Nanobody mutations against a GAF domain protein

How can a nanobody grip a surface that mixes lysines, glutamates, exposed backbone and hydrophobic side chains? Burying polar groups costs them their water, so they need partners in return. This site lies on a GAF domain-containing protein from Candidatus Edwardsbacteria.

Target: MNRSRNYEKMSAAAGLAAKDLASAEQKMEAVTDVLWRGMKDEGLAWVGFYKITDDKKEMLLVCRQPKPACSPIGLHGVCGRAWKKGKAQVVADVHALGGDHIVCDPNNLSEVVMPVLENNGECLYVLDLDSGELDSFDQEDVEGLELVLKSAGL

Starting nanobody: QVQLVESGGGSVQAGGSLRLSCAASGNTFRVYTMGWFRQAPGKEREGVAALLTGSGKTYYADSVKGRFTVSLDNAKNTVYLQMNSLKPEDTALYYCAADNGIPLNPERWGNDIDYWGQGTQVTVSA

In silico complex, binder last:
């Protein structure tokens, strides 16, 4: 694999960037920027956070790099699955999904979605990463992203 | 779709051993967690053991730690449960389970499982 993703470095940067921020969403914006800068040359095509609505019917885009994306999005896609299950979702090929995806950018080929879990286990946000390459994410990325989120106080 | 087929259940006296097998077929490249649940008569289904297919990390219920071992043969897409020092309270219908998600903590591995086997009976007599 040709990607070189340094999650220890990104975690340190995220922790420093987030430590004096007042709100979770400000911390999410900082994490988004750190991940984009660290991974845009390592296969990452898009990164952002979504939040579940109060009525639990859809998710809204909170922050993103480098460009806007669909908002609102329904709960039948990968983000909704991560939110509902409280489990990370790794998708090697988004076009091979049997109804578990929302197509916003047809050039994106793979995806990982991380639930952002509160200390009580509640999930209110997800972190979503897309790649223009097939099979760009695996369990190493899940572990690294978890460290980045924790370091930022998320 | 993923299909799970269990085998290896049966009857054994307390102190004995059994090995359960679960062969997975279909779109198994999307399976990141495999494991075993059990349900005794009149009780809720409970998680027994699980394994993350990528890292090999394992999880066990407290009631089976040290006695049961979960393992995976990636080449055969088959997960095993080696059950040693069996007790009458281990008597249950054992289900293979597989999931597309990766739990971030041990307590979530049993939530919203995507695929279930039909179950195989394990009976432990005193």

Every structure and outcome here is computed, and no affinity has been measured. Numbering is sequential along each chain, rather than by an antibody scheme. Each mutant is made from, and compared with, the current lead, initially the starting nanobody.

1. What does G101I/I102P do? In CDR3, G101 grazes target K87, A88 and Q89, while I102 pairs backbones with target A88 and packs against Q139 and V142. Prediction: a large loss, with no reliable pose. Proline lacks a backbone NH and may break that pairing, though G101I could also contribute.

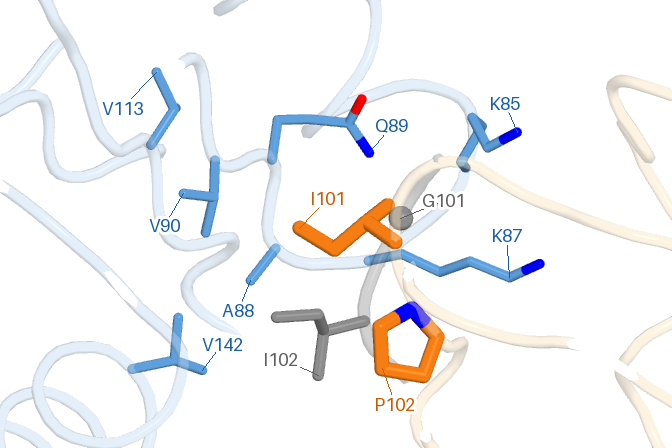
G101I/I102P overlaid on the lead's pose near target K87, A88 and V142, with old side chains gray, new ones orange and target residues blue. Throughout, dashed lines are the polar contacts of just the one model drawn; the text counts only contacts that most of the models share.

2. How does Y32L/G101K fare? Y32, in CDR1, rests on target V90, and G101 sits near target K87. Prediction: binding is greatly reduced, and the pose is uncertain. Lysine may be repelled by the target's lysines, or Y32's ring may be missed.

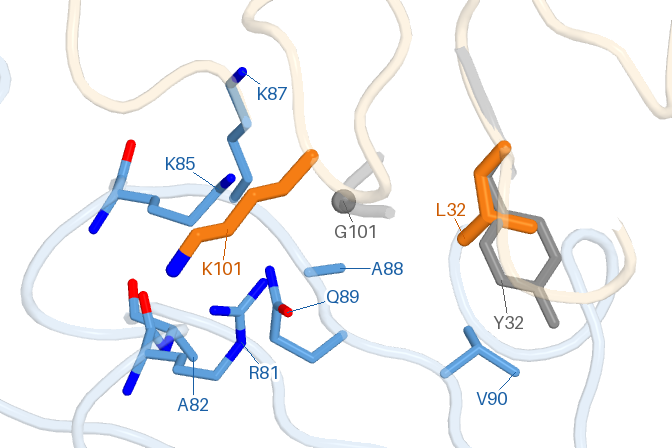
Y32L/G101K overlaid on the lead's pose near target K85, K87 and V90.

3. What about N111T/I113V, in CDR3? N111's backbone hydrogen-bonds to target K87, which I113 only brushes. Prediction: binding is improved, and this mutant becomes the current lead. T111 keeps the bond and adds packing on target K85, while D99 and P103 settle against target K87. A snugger fit around the lysines may explain it, though neither mutation is isolated.

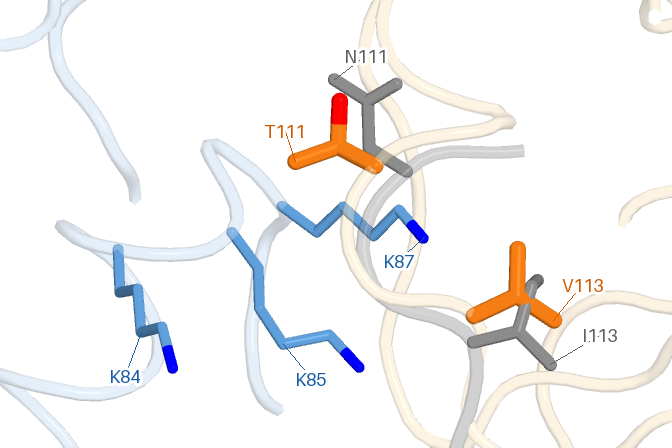
N111T/I113V beside target K84, K85 and K87.

4. What follows from I102L/D112N? I102 touches target A88, Q139 and V142; D112 packs on target K85 and bonds to it through its backbone. Prediction: a large loss. Both replacements keep these contacts, but T111 stops packing on target K85, and R108 loses target K85 and G86. Altered branching or lost charge may shift the loop.

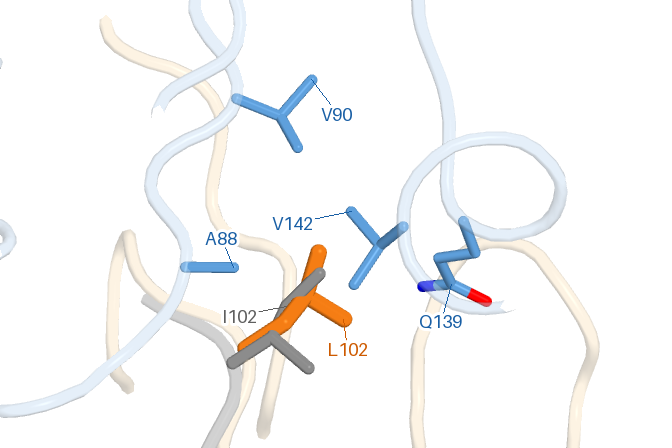
I102L beside target A88, Q139 and V142.

5. What happens with D112G, at the aspartate lying against target K85? Prediction: binding is reduced. The backbone bond survives, but the packing goes, as does R108's bond to the backbone of target K85. The side chain probably helps steady this stretch.

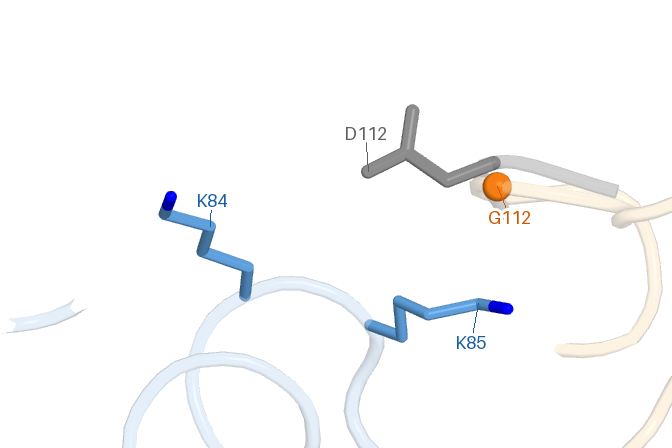
D112G beside target K84 and K85.

6. What is the effect of L104F/R108Y, in CDR3? L104 packs against target M114, P115 and E146. R108 lies on target G86 and L117 and bonds to the backbone at K85 and G121. Prediction: the pair greatly diminishes binding, leaving no dependable pose. Phenylalanine may be too bulky, and tyrosine probably cannot reproduce arginine's bonds.

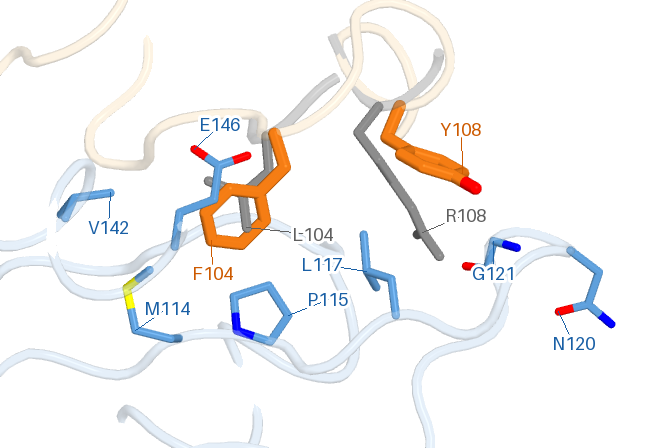
L104F/R108Y near target M114, P115, L117 and G121.

7. Does E107Q matter? This CDR3 glutamate has no persistent target contact. Prediction: binding is essentially unchanged, and the lead stays. Glutamine finds no partner either, so the charge seems dispensable.

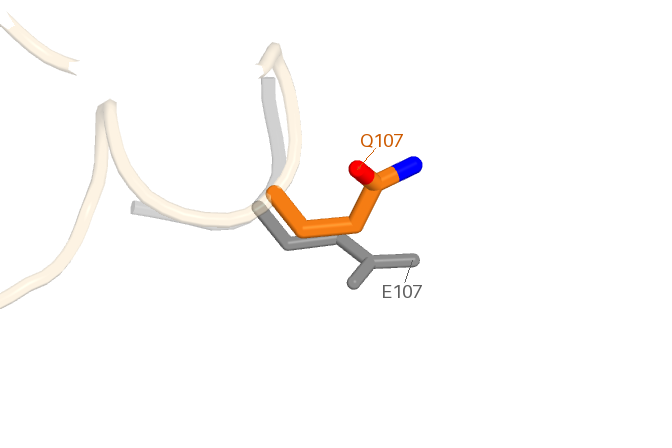
E107Q, with no target residue near enough to draw.

8. How does L52R/W109F compare? L52, in CDR2, packs against target Q139, and W109's backbone bonds to target K87. Prediction: a gain, making this the current lead. R52 forms salt bridges with target E143 and E146, and F109 keeps the backbone bond. Y32 and T53 gain contact with target Q139 as S55 loses it. Charge pairing with the acidic helix is the likely reason, although W109F may contribute.

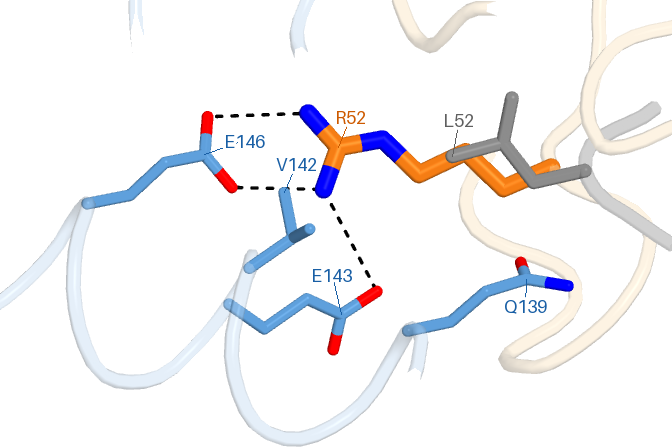
L52R beside target Q139, E143 and E146.

9. What comes of R108L/F109Y? R108 lies on target G86 and L117 and bonds to the G121 backbone; F109 bonds to target K87. Prediction: binding is sharply reduced. L108 makes no lasting contact, Y109 merely skims target K87, and T111 loses its packing on target K85. Leucine lacks arginine's reach and hydrogen-bond donors, which may loosen the whole segment, but the added hydroxyl could also matter.

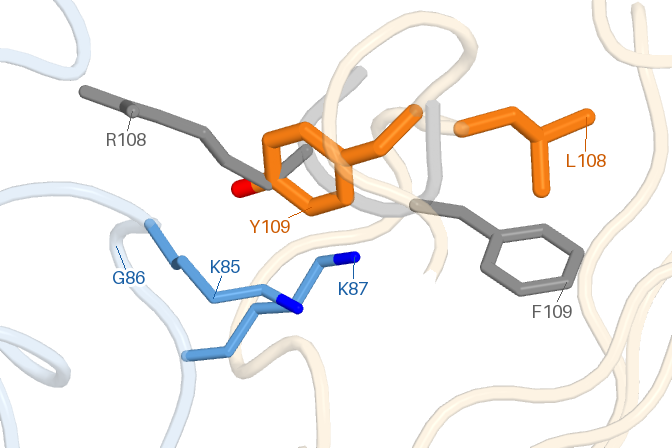
R108L/F109Y near target K85, G86 and K87, with the lead overlaid on the mutant's pose.

10. And P103D/D114Q, in CDR3? P103 rests on target K87, and D114 forms salt bridges with target R81 and K85. Prediction: a large loss, without a trustworthy pose. Glutamine cannot make those bridges, and aspartate may suit position 103 poorly.

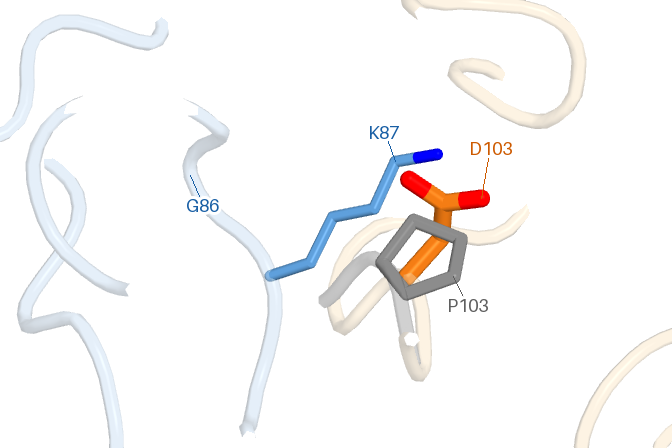
P103D beside target G86 and K87.

11. What does P103L do at the proline resting on target K87? Prediction: it boosts binding and is carried into the current lead. L103 itself hardly meets the target, but L104 gains packing on target A88 and L117, and N105 bonds to the backbone of target E118. Some contacts lapse, including Y32's with target V90. Removing proline's constraint may let the neighbors seat better.

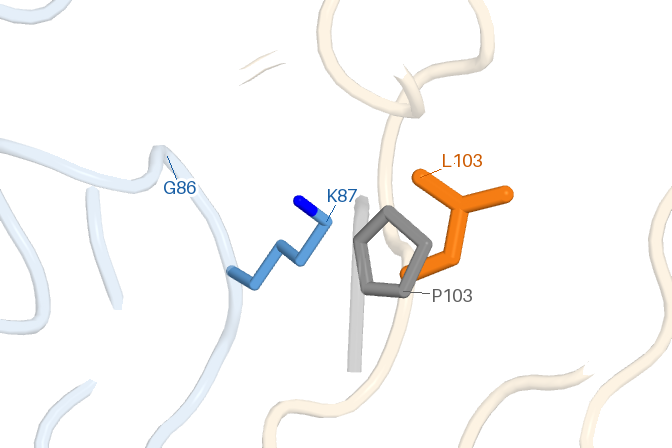
P103L beside target G86 and K87.

12. How does D112E/D114Y fare? D112 lies against target K85, and D114 forms a salt bridge with it. Prediction: binding is greatly reduced, and no pose is convincing. Glutamate preserves the charge whereas tyrosine removes it, so the lost bridge is the likelier cause.

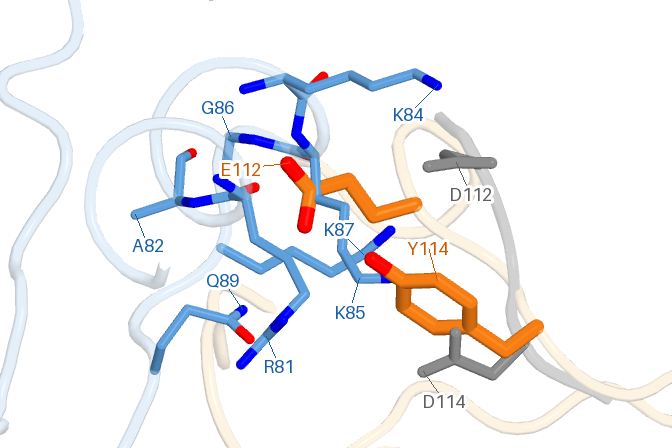
D112E/D114Y overlaid on the lead's pose near target R81, K84 and K85.

13. What happens with G101D/D112Q? G101 lightly touches target K87, A88 and Q89, while D112 contacts target K85. Prediction: a loss. D101 gains salt bridges with target R81 and K85 and bonds to Q89, and Q112 adds packing on target K84. However, L104 loses target L117, and R108 its backbone bond to target K87. A side chain at 101 may displace the loop, or the charge at 112 may be missed.

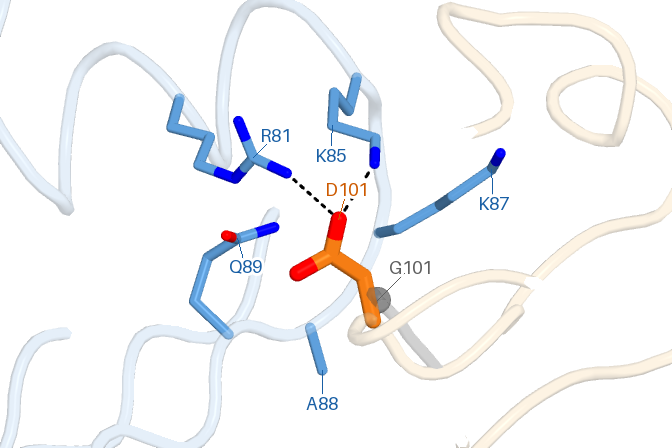
G101D beside target R81, K85, K87 and Q89.

14. What about D99Q? This CDR3 aspartate forms salt bridges with target K85 and K87. Prediction: a large loss, with no reliable pose. As the sole change, it suggests that a neutral amide cannot replace a carboxylate between these lysines.

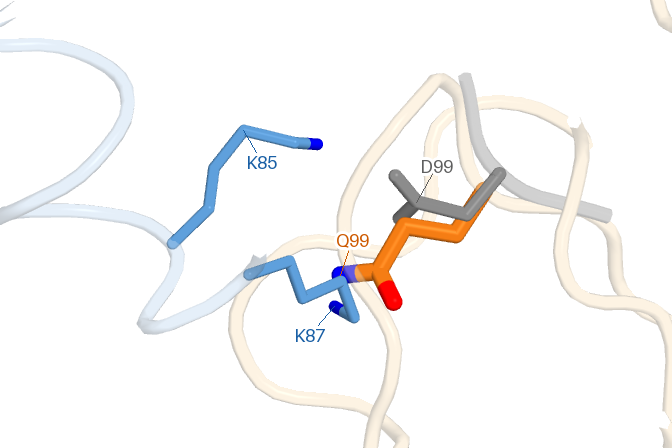
D99Q overlaid on the lead's pose near target K85 and K87.

15. What does D112E do alone, at the aspartate against target K85? Prediction: binding is about unchanged, so the lead stays. E112 retains both packing and backbone bond. A longer acid seems acceptable, which points to D114Y, alone or in combination, as the trouble in mutant 12.

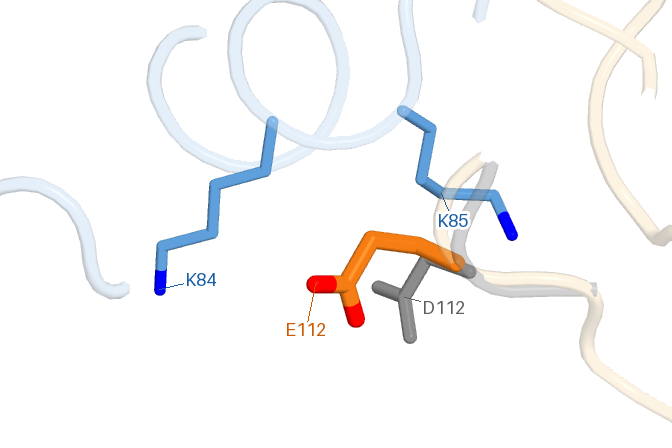
D112E beside target K84 and K85.

16. Does N105H make a difference? N105, in CDR3, hydrogen-bonds to the backbone of target E118 and N119. Prediction: binding is essentially unchanged, and the mutation is not kept. H105 trades the bond to target E118 for packing on N119 and G121, apparently an even exchange.

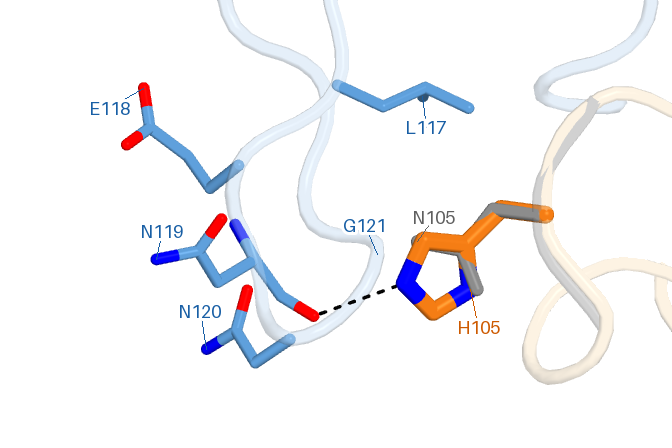
N105H beside target E118, N119 and G121.

The best design is mutant 11, which carries L52R/P103L/W109F/N111T/I113V. Its modelled interface is confident, and its predicted binding is greatly improved over the start.

Final nanobody: QVQLVESGGGSVQAGGSLRLSCAASGNTFRVYTMGWFRQAPGKEREGVAALRTGSGKTYYADSVKGRFTVSLDNAKNTVYLQMNSLKPEDTALYYCAADNGILLNPERFGTDVDYWGQGTQVTVSA

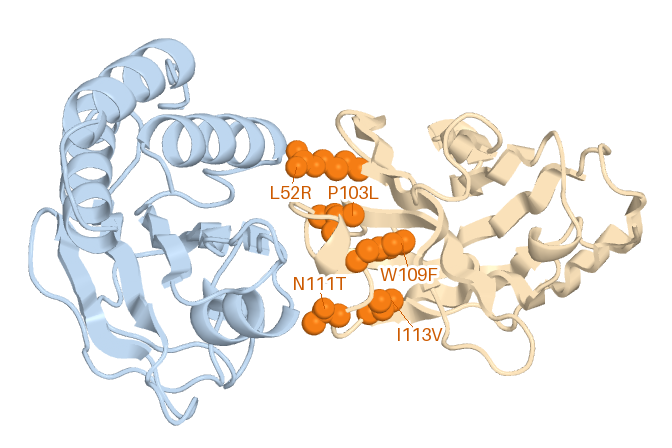
The final complex, with the target pale blue, the nanobody pale orange and side chains that differ from the start as orange spheres.

What does this target want from a binder? The predictions favor acids at nanobody positions 99 and 114 facing the target's lysines, an acid of either length at 112, and arginine at 52 facing target E143 and E146. They favor I102 and L104 against the target's hydrophobic patch around A88, M114, P115 and V142, and R108 reaching the target backbone. CDR3's backbone bonds to target K85, K87 and A88 persist in every lead. Leucine is preferred to proline at 103, T111 adds packing on target K85, and positions 105 and 107 tolerate the polar swaps tried.

The predictions argue against neutralizing D99 or stripping the side chain from 112. They also disfavor replacing G101, I102, L104, R108 or D114, though that evidence comes only from paired mutations. Extra salt bridges do not guarantee a predicted gain when CDR3 loses contacts elsewhere.